# Editing an antibody against a tetratricopeptide repeat protein

A lone phenylalanine lies among methionines and leucines on the helices of the target, a tetratricopeptide repeat protein. Glutamates accompany this oily patch, and a polar loop completes the site.

Target sequence: MLTQESTKLQAFAMEMKKGFDLLQEGQYEEALRALKPFIELMRQGGAPHIRLFVSYGIAQFRTGDMEGFLETYGAVKEMKTKNDEEERLKSNLDQLFETLMSELEKEQDHP

The binder is an antibody Fv, the paired variable domains of a heavy chain (HC) and a light chain (LC).

Starting design: VH: QVQLQESGPGLVKPSETLSLTCTVSGFSVKFKLWHWVRQAPGKGLEWLGVILGKYYEKYNTPFTSRLTISVDTSKNQFSLKLSSVTAADTAVYYCARLLTRAPTHWGQGTLVTVSS VL: EIVLTQSPDFQSVTPKEKVTITCRASQSVGSNLHWYQQKPDQSPKLLIKHASTLESGIPSRFSGSGSGTDFTLTINSLEAEDAATYYCQQSKSKPLTFGQGTKLEIK

Structure prediction before any mutation:
Amino acid sequence: MLTQESTKLQAFAMEMKKGFDLLQEGQYEEALRALKPFIELMRQGGAPHIRLFVSYGIAQFRTGDMEGFLETYGAVKEMKTKNDEEERLKSNLDQLFETLMSELEKEQDHP
Amino acid sequence: QVQLQESGPGLVKPSETLSLTCTVSGFSVKFKLWHWVRQAPGKGLEWLGVILGKYYEKYNTPFTSRLTISVDTSKNQFSLKLSSVTAADTAVYYCARLLTRAPTHWGQGTLVTVSS
Amino acid sequence: EIVLTQSPDFQSVTPKEKVTITCRASQSVGSNLHWYQQKPDQSPKLLIKHASTLESGIPSRFSGSGSGTDFTLTINSLEAEDAATYYCQQSKSKPLTFGQGTKLEIK
């Protein structure tokens, strides 16, 4: 039996899933906009959510927000994982970070 | 033009902390890799470490317990602190931007002598 | 840690002659090997990056070659101003390491 509280949780999860789907489809700017309210909520409540933050970090990286990516990556590094899927999700950001470091070592100085 | 300039005391007593600052002009220190390198008198070049803002640092193995590199974005500077110094730490210290596809930049170097 | 070993440690050379300095890495660095020149009381100056790419403003008498573990810096027709100490440096992995240096003097 679904309660009013349970229906709200399902709606919340469905809205977050739209953001994850947008990311998977390569719509990174749209994914950022869809996920940002959830990121803000989780940060205010101090609630870690590895899939959400990893997804947001990927979108930040893909849209060129390197400062935002680095802040998100730092937060994810502090999160404790619960299972192998969460370890794999964190490793996706580790790979992007290594890519960023390689690009910074290669990048031309700009005025 | 990009310029790097080391500053700090030229004389440090044994067991104390060596502290140097590199002032960067022409570029922002943000989101760039910054290096420290030293050279003992008559000796070769020794890489000390690298920093990327508050996000990443790596130190050469002999220095991991004594060396801290930090960035101050408000002053456009990055700094080195080396604790518990001995005469073996007497060297010219260089700050540097070491790139693989763009020009490298070195400070002019500053001699730090560790002596009583 | 990747150790870089240069040869020779020291060389005295007549002007206009060809000079060859070698650098051997303890493990492959691919093309991530760079050459510096350092004159007395000066900071190091980049000559060659990525084994063979001449840095802007460096005279064409300088060239580099090699990949993997064996690298060569060549000065084709030495000039008096080339008296200096030369270092190779690898950027393949941290810690970044330098060769021990090759001091070049004019006869």

The structures and binding effects described here are computed, not measured, and may be mistaken. Residues are numbered sequentially along each chain, without an antibody numbering scheme.

At the start, HC Phe31 and Leu33 in CDR-H1 rest on target Glu67, Leu70 and Leu104. In CDR-H2, HC Leu52, Tyr55 and Tyr56 cover target Leu70, Phe97 and Met101. HC Thr100 in CDR-H3 and LC Lys94 in CDR-L3 both engage target Glu105. Each round edits the working design, meaning the best design so far.

## Round 1: HC Tyr55 to Met and Arg101 to Glu

When HC Tyr55 to Met and Arg101 to Glu are applied, binding is predicted to weaken. Both are dropped.

The tyrosine lies against target Leu70, while the CDR-H3 arginine grazes target Lys106 and Gln108. The variant cannot be placed reliably, so lost ring packing and a new negative charge near an acidic site are only possible explanations.

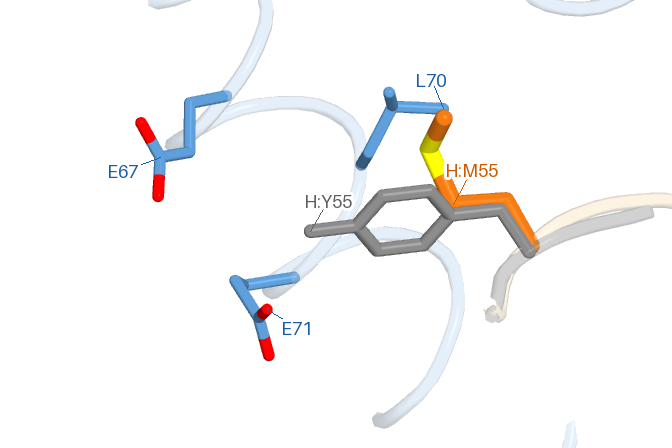
HC Tyr55 to Met, overlaid on the earlier pose, with the old side chain gray, the new one orange and target Glu67, Leu70 and Glu71 blue. Each close-up shows one of several predicted models, with close polar atoms joined by dashes; the text counts only contacts that most of the models share.

## Round 2: HC Tyr56 to Ala and Leu99 to Asp

The binder with HC Tyr56 to Ala and Leu99 to Asp is expected to bind less avidly than the working design, which stands.

Alanine removes the ring covering target Phe97 and Met101, and aspartate puts a charge where the CDR-H3 leucine brushes target Leu104. Either could be costly, but the new contacts are uncertain.

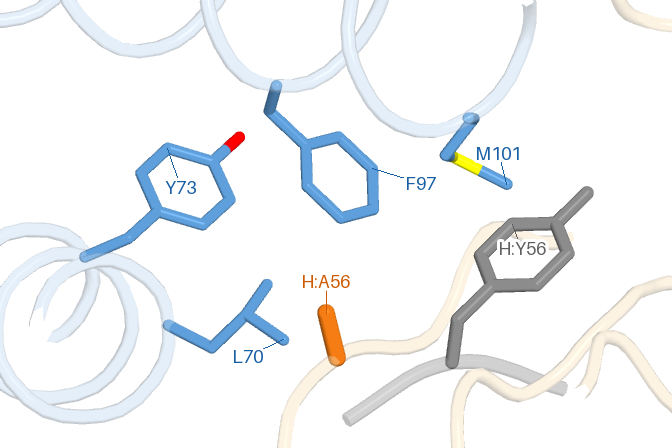
HC Tyr56 to Ala beside target Leu70, Tyr73, Phe97 and Met101.

## Round 3: HC Leu99 to Lys

It seems that HC Leu99 to Lys is inconsequential for predicted binding, so leucine stays.

Leucine hardly reaches target Leu104 in this pose, so there may be little to lose. Where the lysine settles is unclear.

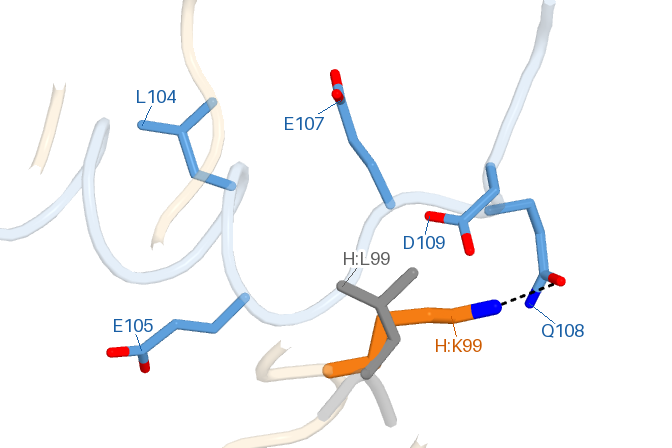
HC Leu99 to Lys near target Leu104, Glu105, Glu107 and Asp109.

## Round 4: HC Leu52 to Ile

For HC Leu52 to Ile, computed binding is about steady, and the edit is not adopted.

Leucine sits against target Met101. Isoleucine is equally large and similarly oily, so it may do the same job, though no dependable pose confirms this.

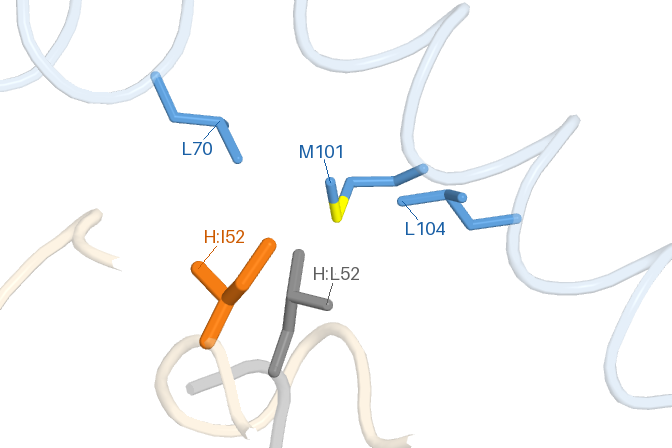
HC Leu52 to Ile with target Leu70, Met101 and Leu104.

## Round 5: HC Phe31 to Leu

When HC Phe31 to Leu is applied, the hold on the target is predicted to strengthen. The edit enters the working design.

Phenylalanine touches target Glu67 and Leu70, whereas leucine keeps only Glu67. The binder also shifts, bringing HC Arg101 near the like charge of target Lys106. These contacts do not explain the gain. Perhaps the smaller side chain lets the whole binder seat better.

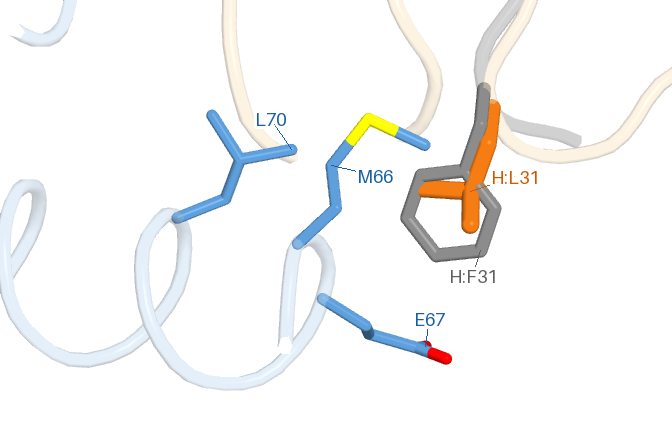
HC Phe31 to Leu beside target Met66, Glu67 and Leu70.

## Round 6: HC Lys30 to Arg and Gly53 to Gln

With HC Lys30 to Arg and Gly53 to Gln, the binder is expected to bind more avidly than the working design. Both are carried forward.

In CDR-H1, lysine only skims target Glu67, but arginine forms a salt bridge with it. In CDR-H2, glycine has no lasting contact, while glutamine hydrogen-bonds to that same glutamate. A carboxylate can accept several hydrogen bonds, so the two side chains may cooperate, although their shares of the gain cannot be separated.

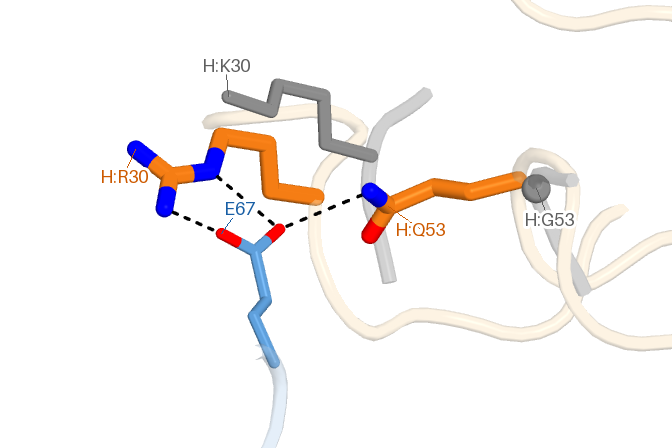
HC Lys30 to Arg and Gly53 to Gln around target Glu67.

## Round 7: HC Lys54 to His and Leu99 to Tyr

HC Lys54 to His and Leu99 to Tyr, placed in the working design, seem strongly unfavorable to predicted binding. Neither is kept.

Histidine reduces a CDR-H2 salt bridge with target Glu71 to a hydrogen bond. The leucine, by now resting on target Glu107, gives way to a ring against target Glu105 and Asp109, and HC Arg97 loses its salt bridge with target Glu107. The missing charge pairs plausibly outweigh the new packing.

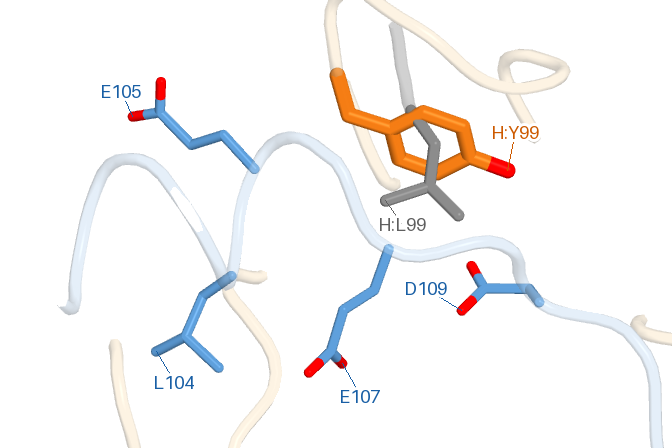
HC Leu99 to Tyr among target Leu104, Glu105, Glu107 and Asp109.

## Round 8: HC Arg30 to Phe and His105 to Lys

For HC Arg30 to Phe with His105 to Lys, modelled binding is much lower, and the pair is discarded.

Phenylalanine cannot replace arginine's salt bridge to target Glu67. Lysine might suit target Asp109 by charge, yet may not reproduce the CDR-H3 histidine's packing and hydrogen bond there. No trustworthy pose is available to check either idea.

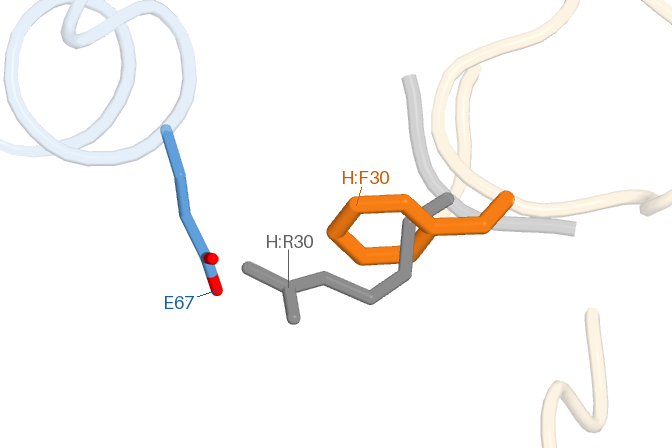
HC Arg30 to Phe with target Glu67.

## Round 9: HC Arg30 to Lys and Leu99 to Val

When HC Arg30 to Lys and Leu99 to Val are applied, binding is expected to weaken. The working design is unchanged.

Lysine keeps the positive charge but scarcely meets target Glu67. The shorter valine trades packing on target Glu107 for glancing contacts from Leu104 to Glu107. Even conservative edits can apparently give up useful reach.

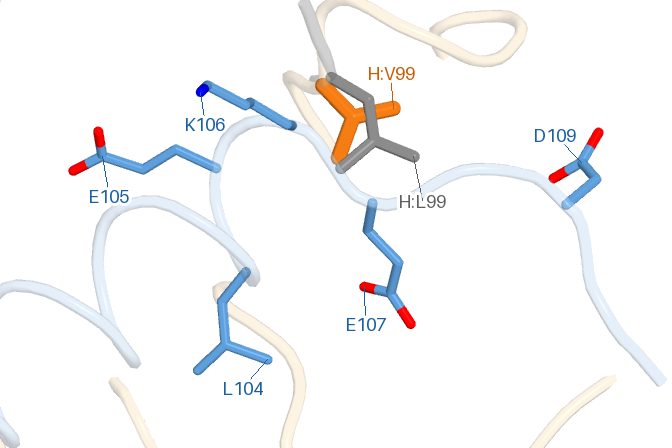
HC Leu99 to Val near target Leu104, Glu105, Lys106 and Glu107.

## Round 10: HC Arg30 to Lys and Arg101 to Leu

The binder with HC Arg30 to Lys and Arg101 to Leu is predicted to bind far less avidly than the working design and is set aside.

Leucine lies against target Lys106, as arginine does, but the new lysine fails to hold target Glu67. Elsewhere, HC Leu31, Gln53 and Arg97 lose their respective interactions with target Met66, Glu67 and Glu107. This wider loosening may explain the size of the drop.

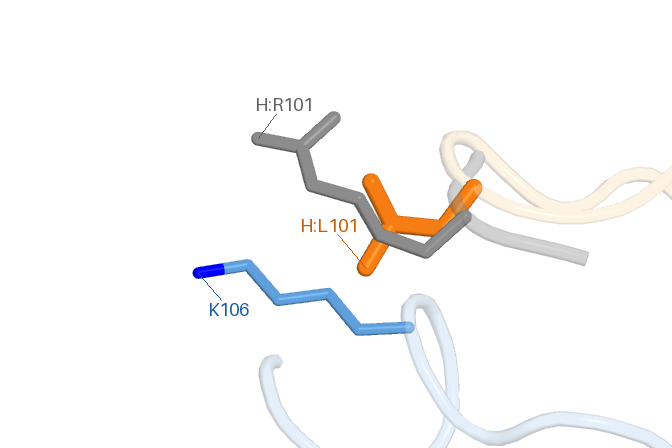
HC Arg101 to Leu beside target Lys106.

## Round 11: HC Arg101 to Tyr and Ala102 to Ser

It seems that HC Arg101 to Tyr with Ala102 to Ser is unfavorable to computed binding, so both are left behind.

Tyrosine preserves the packing on target Lys106. Serine keeps alanine's contact with target Gln108 and adds a hydrogen bond to the backbone of target Glu107. The contacts leave the decline unexplained, a reminder that an extra hydrogen bond need not mean a gain.

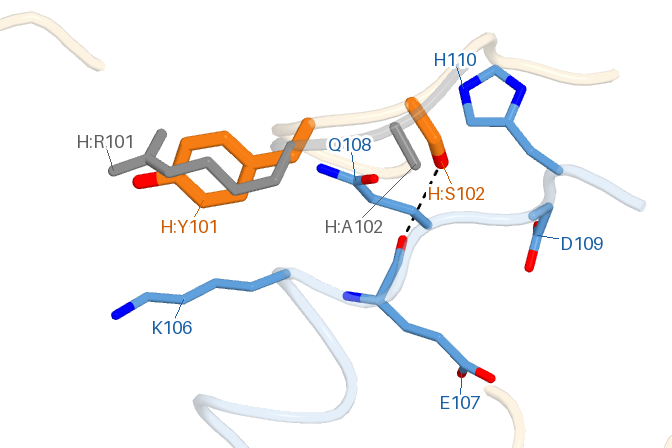
HC Arg101 to Tyr and Ala102 to Ser along target Lys106, Glu107 and Gln108.

## Round 12: HC His105 to Tyr and LC Lys94 to His

For HC His105 to Tyr with LC Lys94 to His, predicted binding is far lower. Neither edit is retained.

Tyrosine gives up histidine's hydrogen bond and packing with target Asp109 and finds no stable partner. On the LC, a salt bridge to target Glu105 becomes a hydrogen bond from a mostly neutral histidine. Both losses involve acidic partners, and either may matter.

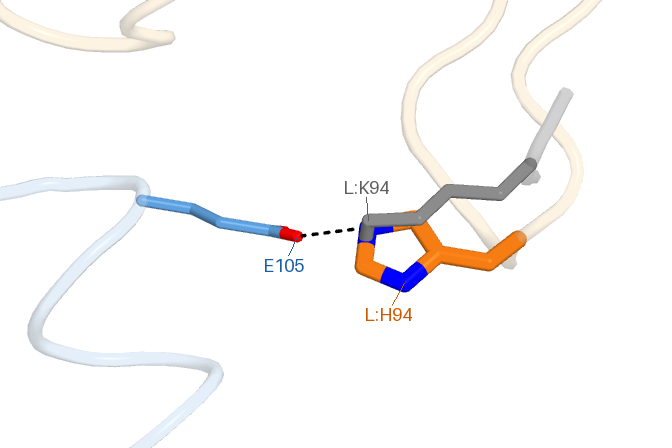
LC Lys94 to His next to target Glu105.

## Round 13: HC Tyr55 to Ile

When HC Tyr55 to Ile is applied, binding is predicted to weaken sharply. Tyrosine stays.

In the working design, its ring lies across target Leu70 and Glu71, and it also hydrogen-bonds to Glu71. Isoleucine offers neither a flat ring nor a hydroxyl. The variant's pose is uncertain, but this single edit ties the loss to this position and suggests that oiliness alone is insufficient.

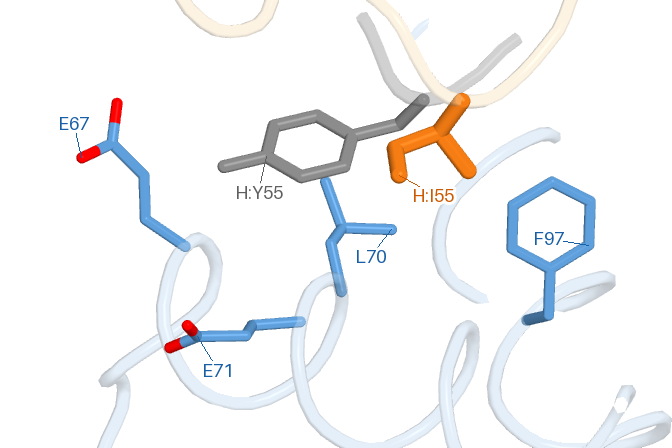
HC Tyr55 to Ile with target Glu67, Leu70, Glu71 and Phe97.

## Round 14: HC Arg30 to Lys and Leu31 to Phe

With HC Arg30 to Lys and Leu31 to Phe, the binder is expected to bind much less avidly than the working design. Both reversions are dropped.

Phenylalanine moves the packing from target Met66 and Glu67 back to Glu67 and Leu70, and lysine makes no lasting contact. HC Gln53 also loses its hydrogen bond to target Glu67, and HC Arg97 its salt bridge to target Glu107. The glutamine's bond thus appears to depend on its surroundings.

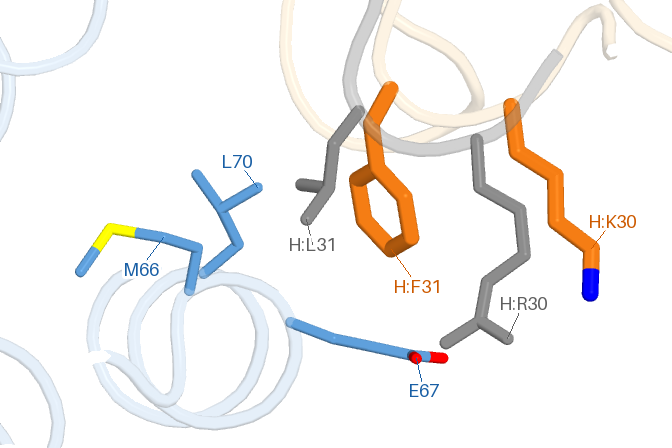
HC Arg30 to Lys and Leu31 to Phe beside target Met66, Glu67 and Leu70.

## Round 15: HC Leu33 to Lys and Tyr55 to Arg

HC Leu33 to Lys and Tyr55 to Arg together seem highly unfavorable to modelled binding and are not adopted.

Leucine nestles against target Met101, Leu104 and Glu105, a largely oily setting where burying a charge is probably costly. Arginine removes the ring that covers target Leu70 and Glu71. Without a reliable pose, these explanations remain tentative.

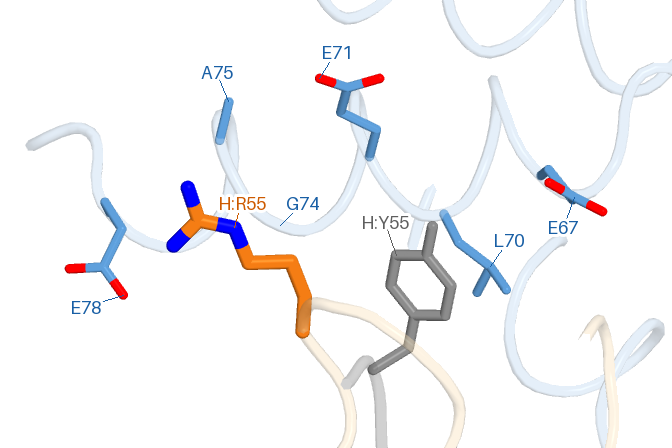
HC Tyr55 to Arg near target Glu67, Leu70, Glu71 and Glu78.

## Round 16: HC Lys32 to Thr and Tyr56 to Arg

For HC Lys32 to Thr with Tyr56 to Arg, computed binding is much lower, so the working design stands.

The CDR-H1 lysine only brushes target Glu107, while the tyrosine covers target Phe97 and Met101. A charge on that hydrophobic patch is a plausible cause, but the edits come together and the variant's placement is unresolved.

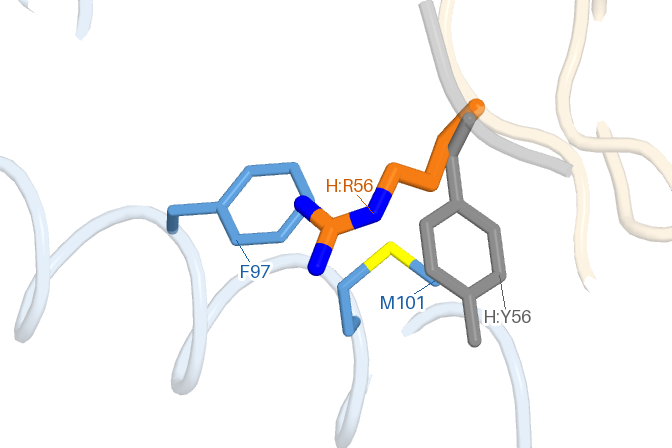
HC Tyr56 to Arg, overlaid on the earlier pose, with target Phe97 and Met101.

## Round 17: HC Phe27 to Arg and Tyr55 to Lys

When HC Phe27 to Arg and Tyr55 to Lys are applied, binding is expected to weaken greatly. Both are discarded.

Where the CDR-H1 phenylalanine grazes target Asp109 and His110, arginine hydrogen-bonds to their backbones and packs against them and Pro111. Lysine still lies on target Leu70 and Glu71 but lacks tyrosine's hydrogen bond. HC Arg30 gains packing on target Glu67, yet HC Gln53 and Lys54 lose their bonds to target Glu67 and Glu71. The CDR-H2 losses seem to outweigh the CDR-H1 gains.

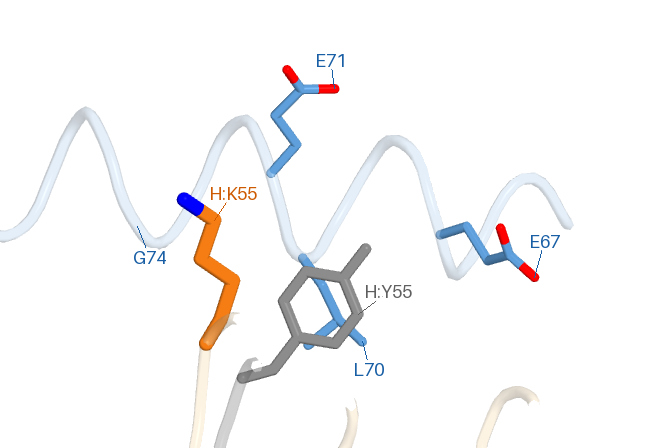
HC Tyr55 to Lys beside target Glu67, Leu70, Glu71 and Gly74.

## Round 18: HC Tyr56 to Trp and Thr100 to Glu

The binder with HC Tyr56 to Trp and Thr100 to Glu is predicted to bind more avidly than the working design. Both edits are kept.

Tryptophan presents a broader ring to the same target Phe97 and Met101. Glutamate retains a backbone-to-backbone hydrogen bond with target Glu105 and exchanges threonine's additional bond to that backbone for packing on target Glu105 and Lys106. Meanwhile, HC Leu33 leaves target Met101 and HC Ala102 leaves target Gln108. Fuller hydrophobic cover or the new packing could account for the gain, as neither edit is tested alone.

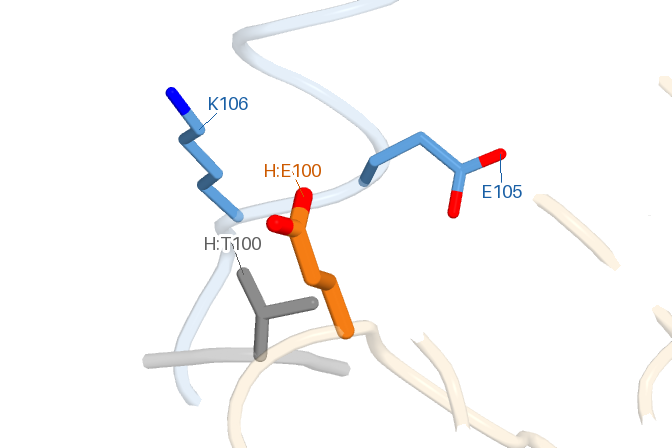
HC Thr100 to Glu with target Glu105 and Lys106.

## The final design

The design from round 18 is the best overall, with far better predicted binding than the start. It carries HC Lys30 to Arg, Phe31 to Leu, Gly53 to Gln, Tyr56 to Trp and Thr100 to Glu.

Final sequence: VH: QVQLQESGPGLVKPSETLSLTCTVSGFSVRLKLWHWVRQAPGKGLEWLGVILQKYWEKYNTPFTSRLTISVDTSKNQFSLKLSSVTAADTAVYYCARLLERAPTHWGQGTLVTVSS VL: EIVLTQSPDFQSVTPKEKVTITCRASQSVGSNLHWYQQKPDQSPKLLIKHASTLESGIPSRFSGSGSGTDFTLTINSLEAEDAATYYCQQSKSKPLTFGQGTKLEIK

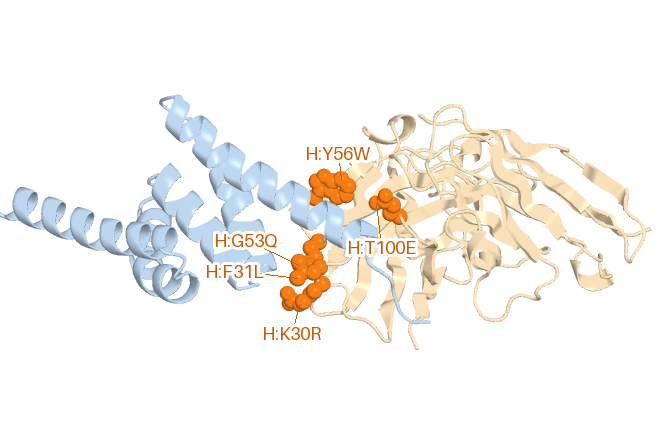
The final complex, with the target pale blue, the binder pale orange and side chains that differ from the start as orange spheres.

## What this target wants from a binder

The predictions favor aromatic and aliphatic side chains over the target's oily patch. HC Trp56 covers target Phe97 and Met101, HC Leu33 and Leu52 meet target Leu104, and HC Tyr55 combines packing on target Leu70 with a hydrogen bond to target Glu71. Bigger is not always better, since leucine is preferred to phenylalanine at HC position 31.

Around that core, the predictions favor positive charges and hydrogen-bond donors facing the acids: HC Arg30 and Gln53 for target Glu67, HC Lys54 for target Glu71, HC Arg97 for target Glu107 and Asp109, and LC Lys94 for target Glu105. HC Glu100 holds the backbone of target Glu105, while HC Thr104 and His105 meet target Asp109.

They argue against replacing HC Tyr55. On the less direct evidence of paired edits, they also discourage charges at HC positions 33 and 56, a small residue at 56, replacing HC Arg30 even with lysine, and exchanging salt-bridging lysines for histidine. Acidic as this site is, positive charge appears to help only where it reaches a partner and leaves the hydrophobic core intact.